The target is a Bacteroidota protein containing a putative pyridoxamine 5'-phosphate oxidase domain: MKIEPVNTQIIKYIKENKVFTLATSFQNIPYSAICFYAYHMSENYFVFTSDKRTKHVSDFLIQPFVAGSIYKKQNTIASVKGLQFTGKIILDLSAAEKENIEQLYHCTFPFTKKMKLSLWMLKPLYFKLTDNSLGFGKKIKWKSLNLNQHTH

The starting design is a 94-residue minibinder: NEDFIEFLEEMIKALQEVINSDSSPEAVEEAKEIVEEVKNEENPEEIDEDQVAIEILEIFVAAADSEEAMDKAMKAVEELYDEYEEFKKAKEAQ

Predicted complex (target, then binder):
Amino acid sequence: MKIEPVNTQIIKYIKENKVFTLATSFQNIPYSAICFYAYHMSENYFVFTSDKRTKHVSDFLIQPFVAGSIYKKQNTIASVKGLQFTGKIILDLSAAEKENIEQLYHCTFPFTKKMKLSLWMLKPLYFKLTDNSLGFGKKIKWKSLNLNQHTH
Amino acid sequence: NEDFIEFLEEMIKALQEVINSDSSPEAVEEAKEIVEEVKNEENPEEIDEDQVAIEILEIFVAAADSEEAMDKAMKAVEELYDEYEEFKKAKEAQ
């Protein structure tokens, strides 16, 4: 079975940026927060840090499906780029997975190596890149093979 | 917890100088609210200092209008954090 690769333009945009807005929900009430992220290209996941006491962490500890965006400010409408995503927070990590996300985050943000941070893994389900510089309303999409499993 | 509060205030001042953008007033206000939450915490031992420092940096980097400004912000915080950690070690050794 083939795993559909993430388009290189999407990967490039993810790697060009350092911050996403994360949208969480509880009982149909949404919330959002700004987070630094690291991205694992070959395994296709994000790593970010947030204090366990924050609202968005309490949301995704109960209901782990999230959305978000990566948006870089641009000078003109013609150069506007933005990435929208959905995903799932993965809470039951093995010891090896915990070590891998720590290594990834600290390699991405070396100044954090001395810090004790709560790190979270987000597995994407859907990407949509809008890039007006590639043509009017140009959109590039990616969808996880598992996306249809939660559309009941 | 006066030493940590002083560190946070130094960090906000440094970040404000580096993130010189039209959107920085909102970032300053949000960061000051976090400092007030720290000042008002009934159980100071429960404050996760590393997470607070990162939260403030995230606010300012989100307000940055260039990659250069973001890199300068991270560098400034790294330097201040290292100084604060060395200060804590010296104080604990006394």

The target site combines strand residues I34, C35 and F36 with the greasy side chains of F111, M115 and L117. Around them lie the basic K18, R53, K114 and K116, and the acidic D51. The binder meets this surface with helices 3 and 4 and the loop before helix 3. All structures and binding effects here are computed, and however believable, none has been measured.

What happens with D50G and I54M together? In binder helix 3, D50 rests against target M115 and hydrogen-bonds to the K116 backbone, while I54 touches F111 and M115.

Result: The pair is predicted to be harmless but no improvement, and is not kept. Glycine loses the hydrogen bond, while methionine reaches further, to target T49 and T112. A loss and a gain may cancel.

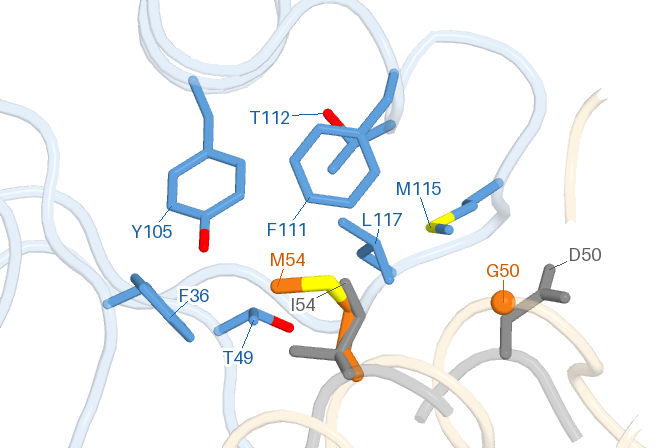
D50G and I54M near target F111, T112 and M115, with old side chains gray, new ones orange and target residues blue. In every panel, a dashed line is a polar contact in that particular model; the text goes by what most predictions agree on, which may be fewer bonds.

How does E58I fare? Binder E58, in helix 3, lies against target C35 and F36 and hydrogen-bonds to the F36 backbone.

Result: This substitution is predicted to be harmful. Isoleucine adds contact with target I34 but cannot make the hydrogen bond, and binder E41 and A62 lose their partners. Its branching close to the backbone may fit poorly here.

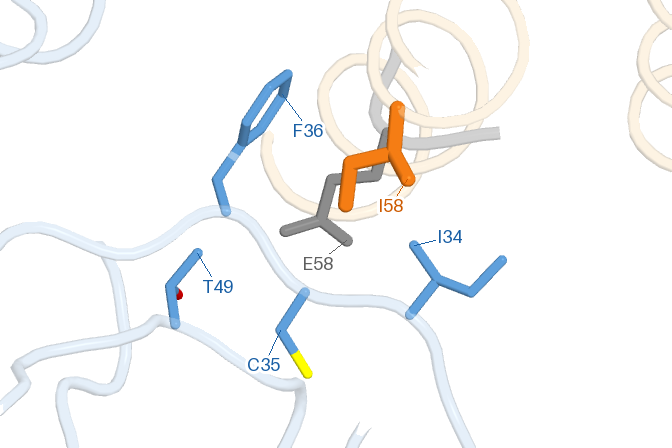
E58I beside target I34, C35 and F36.

What about Q51W with I54L? Binder Q51, in helix 3, hydrogen-bonds to target T49 and the S118 backbone and touches D51 and L117. I54 sits a turn away, against F111 and M115.

Result: The combination is predicted to be very harmful. Tryptophan gives up the hydrogen bonds and lies along target T49, S50, D51 and T54, while leucine trades M115 for F36, T49 and L117. The large ring may be awkward here, though either substitution could be responsible.

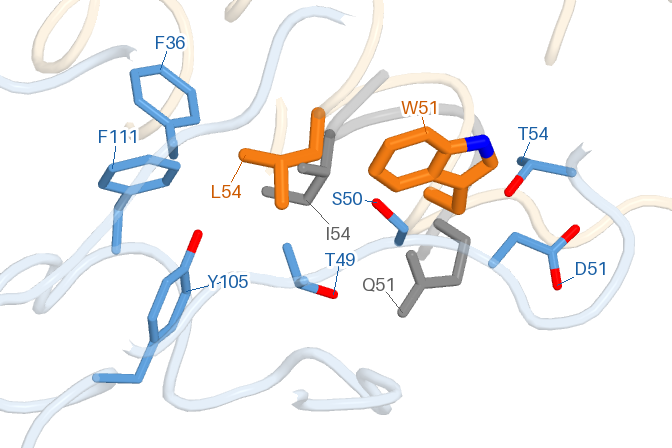
Q51W and I54L near target F36, T49, D51 and F111.

What do E41L and V61L do? Binder E41 forms a salt bridge from the loop to target R53, and V61 in helix 3 touches F36.

Result: Together they are predicted to be very harmful. L41 finds no lasting partner, while L61 adds target V19. The lost charge pair is a plausible cause, as is crowding by the larger leucine.

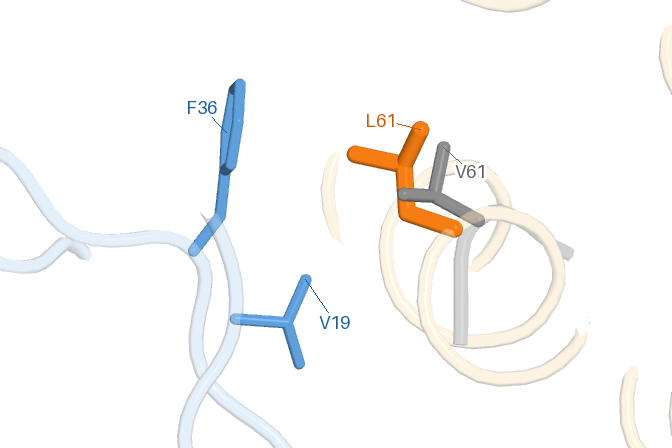
V61L beside target V19 and F36.

What follows from D50E and L57I? Binder D50 meets target M115 and the K116 backbone, while L57 in helix 3 lies against F36 and F111.

Result: This step is predicted to be very harmful, and the binder can no longer be placed reliably. Both substitutions preserve chemistry but alter shape, so fit may matter, though there are no dependable contacts to explain the loss.

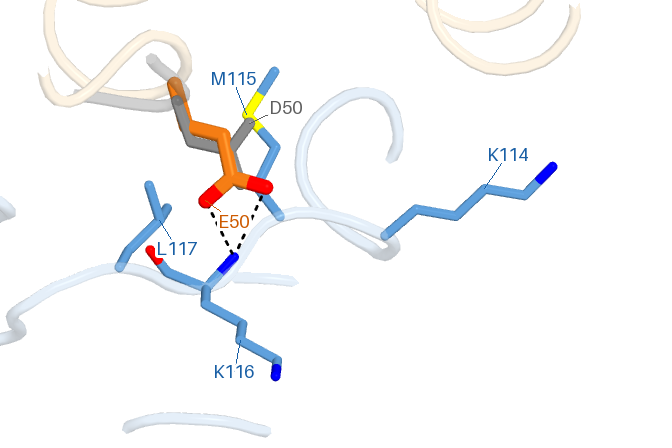
D50E near target M115, K116 and L117.

How does the interface respond to M74Y? Binder M74, in helix 4, nestles among target K18, F109 and F111.

Result: Tyrosine is predicted to be harmful. It keeps F111 and gains F36 but leaves K18 and F109, and the bridge from binder E67 to K18 disappears. Flexible methionine probably follows this surface better than a rigid ring.

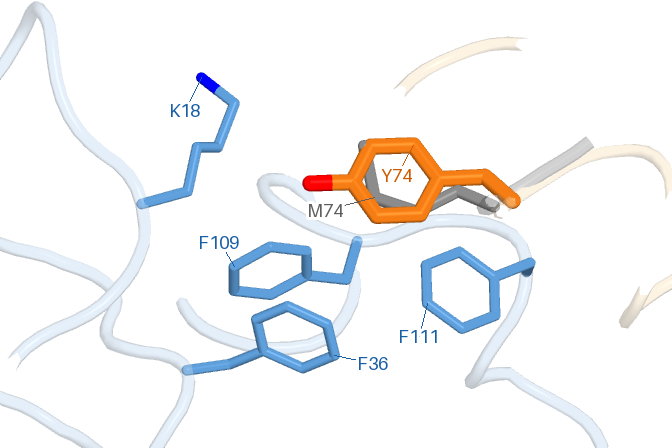
M74Y among target K18, F36, F109 and F111.

What comes of E58D with E67R? Binder E58 bonds to the target F36 backbone, and E67 in helix 4 pairs with K18.

Result: The pair is predicted to be very harmful. The binder sits differently, and neither new residue holds a contact. Aspartate may be too short, and arginine may be repelled by the lysine.

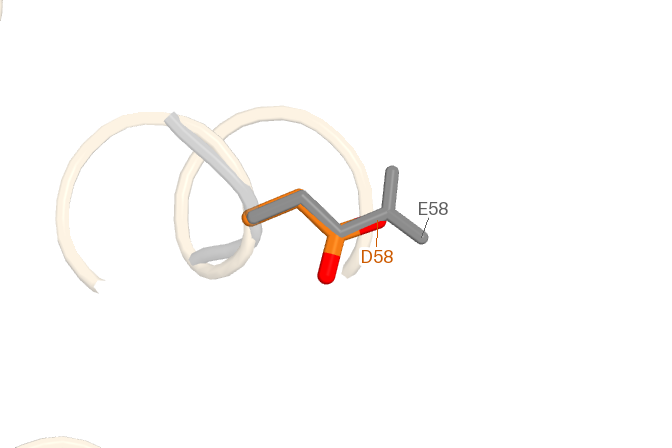
E58D with the earlier binder overlaid on the new model, and no target residue close enough to draw.

And Q51S with A62E? Binder Q51 bonds to target T49 and S118, while A62 in helix 3 touches I34.

Result: These substitutions are predicted to be very harmful. Serine retains only the contact with target D51, and glutamate still meets I34. Putting a charge against that hydrophobic residue may be costly, but this step cannot separate the effects.

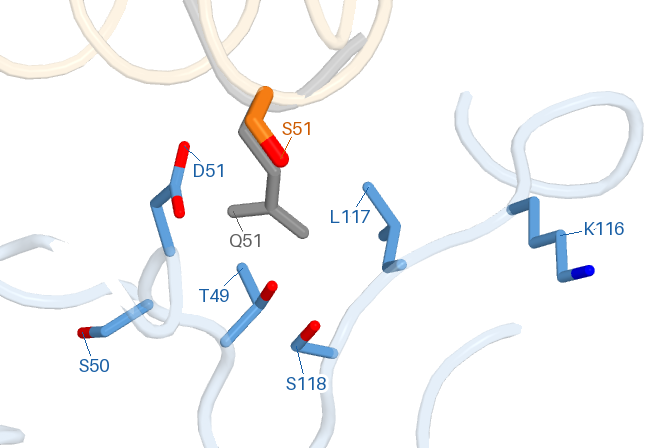
Q51S near target T49, D51 and S118.

What does D48N change? Binder D48, in the loop, sits close to another negative charge, target D51.

Result: Asparagine is predicted to be helpful, and it enters the working design. N48 hydrogen-bonds to the target K116 backbone. The similarly sized neutral amide likely relieves repulsion while supplying a hydrogen-bond donor.

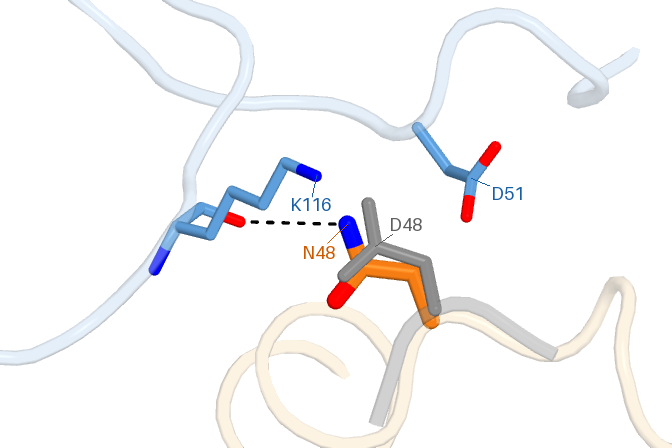
D48N between target D51 and K116.

How does E58L compare? The binder's glutamate lies along target C35 and F36, bonding to the latter's backbone.

Result: Leucine is predicted to be harmless, with no gain, so E58 stays. It covers target I34, C35 and F36, although binder V61 loses V19 and A62 loses I34. The hydrogen bond therefore seems replaceable. Isoleucine touched the same residues and fared worse, perhaps because it suits a helix less well.

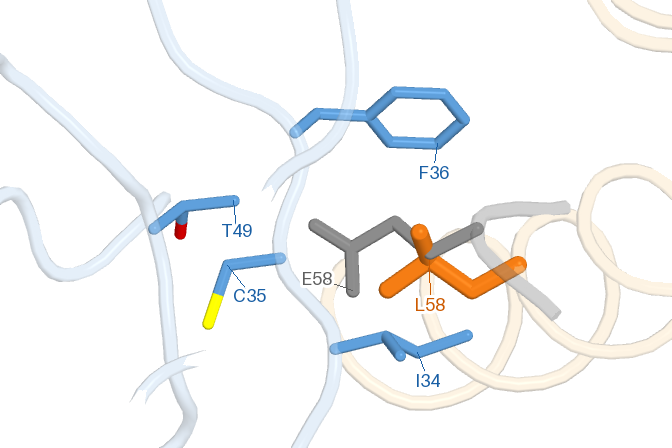
E58L beside target I34, C35 and F36.

What happens with M70E and E85L? Both lie in binder helix 4, where M70 only grazes target K18 and E85 has no lasting partner.

Result: The pair is predicted to be helpful, and both join the working design. E70 takes over the K18 salt bridge from E67, while L85 brushes target K114. A better-placed acid is an appealing explanation, but neither substitution is tested alone.

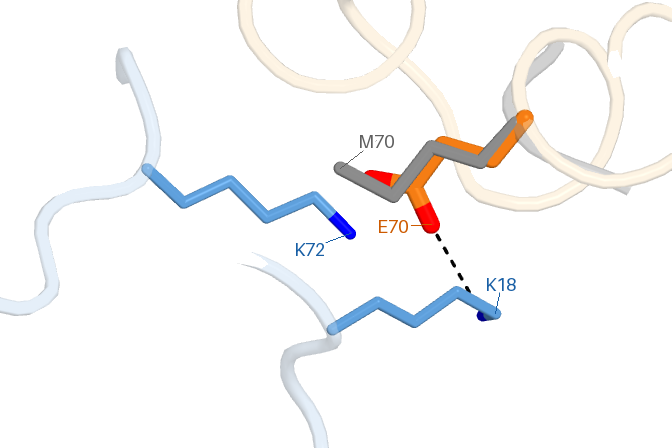
M70E near target K18 and K72.

What is the effect of E86A? Binder E86, in helix 4, makes no persistent contact with the target.

Result: The change is predicted to be harmless and is not adopted. Alanine makes no contact either, as expected for a position outside the interface.

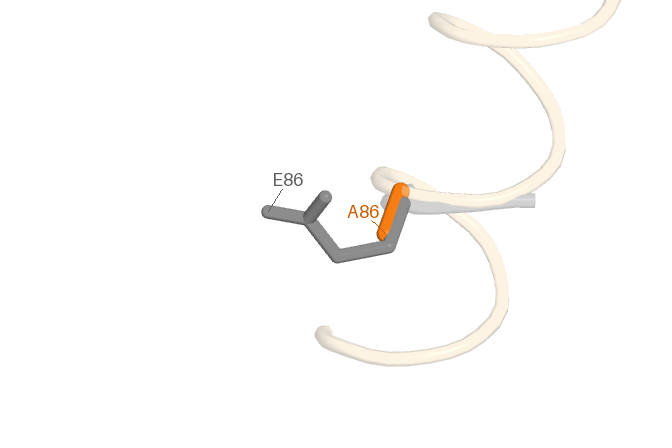
E86A, with no target residue close enough to draw.

What about D50L with E78Q? Binder D50 meets target M115 and K116, and E78 in helix 4 rests against F111.

Result: This combination is predicted to be very harmful, leaving the binder's placement uncertain. Both steps that enlarge position 50 do badly, whereas the one with glycine is tolerated. Space may be tight there, but each step includes another substitution.

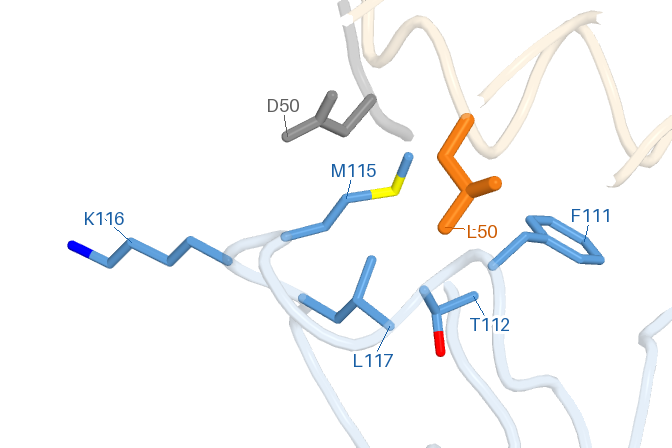
D50L near target F111, M115 and K116.

How does Q51A do? Binder Q51 hydrogen-bonds to target T49 and S118 and touches D51 and L117.

Result: Alanine is predicted to be harmless, though no better, so glutamine remains. A51 touches only target D51, while binder I54 picks up L117. The hydrogen bonds appear dispensable, which shifts suspicion toward A62E in the earlier serine step.

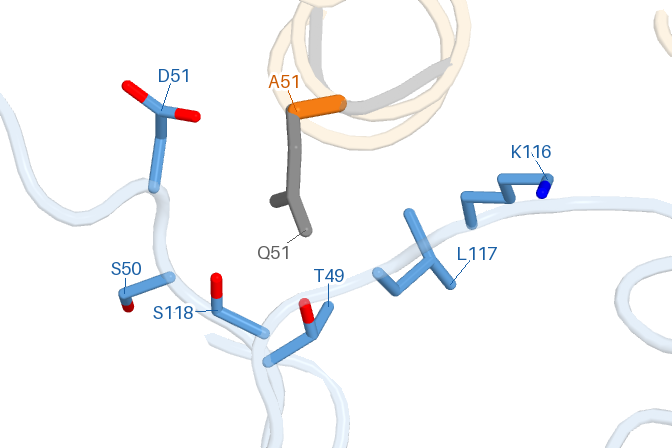
Q51A near target T49, D51, L117 and S118.

What does I47H bring? Binder I47, in the loop, makes only glancing contact with target R53.

Result: Histidine is predicted to be harmful. It brushes R53 much as isoleucine does, so the contacts do not explain the loss.

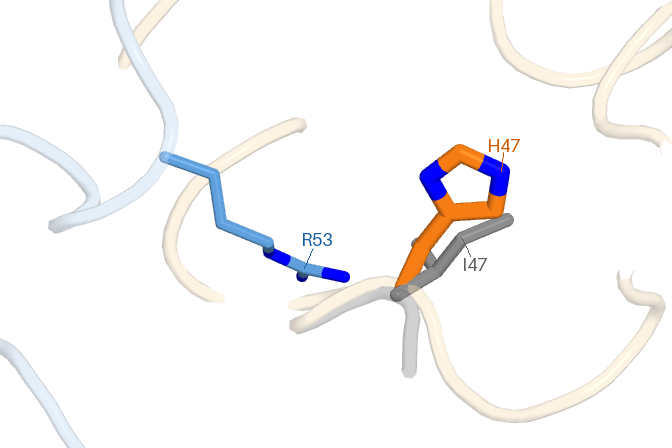
I47H beside target R53.

What happens with E46K? Binder E46, also in the loop, only skims target R53 in the working design.

Result: The charge reversal is predicted to be harmless, without benefit, and is left out. K46 makes a backbone hydrogen bond to R53, an interaction that needs no particular side chain.

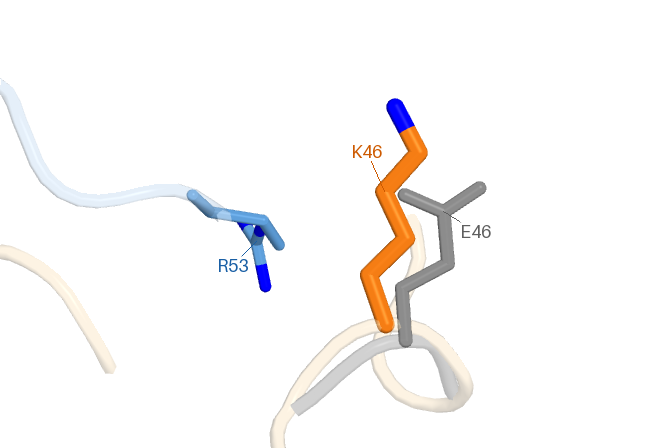
E46K beside target R53.

The best design carries D48N, M70E and E85L, and is predicted to improve on the start, with a confidently modelled interface: NEDFIEFLEEMIKALQEVINSDSSPEAVEEAKEIVEEVKNEENPEEINEDQVAIEILEIFVAAADSEEAEDKAMKAVEELYDEYLEFKKAKEAQ

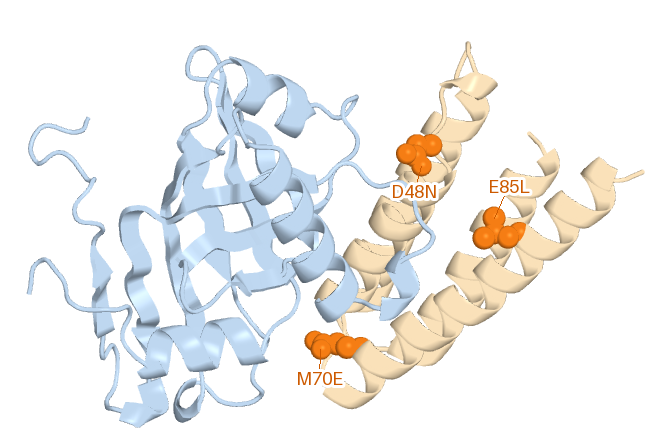
The final complex, with the target pale blue, the binder pale orange and the substituted side chains as orange spheres.

The predictions favor a hydrophobic center, with binder I54, L57, V61, A62, M74 and Y81 covering target I34, F36, F109, F111 and M115. Position 74 prefers methionine to tyrosine, and position 58 accepts glutamate or leucine more readily than isoleucine. Around that center, binder acids D22, E41, E70 and D82 pair with target K73, R53, K18 and K114, respectively. Near target D51, position 48 does better as a neutral amide, while position 51 can be glutamine or alanine.

The predictions discourage histidine at binder position 47. Less certainly, since these come from paired substitutions, they argue against extra bulk at 50, 51 or 61, reshaping L57, a charge at 62, and removing the acids that face target K18 and R53.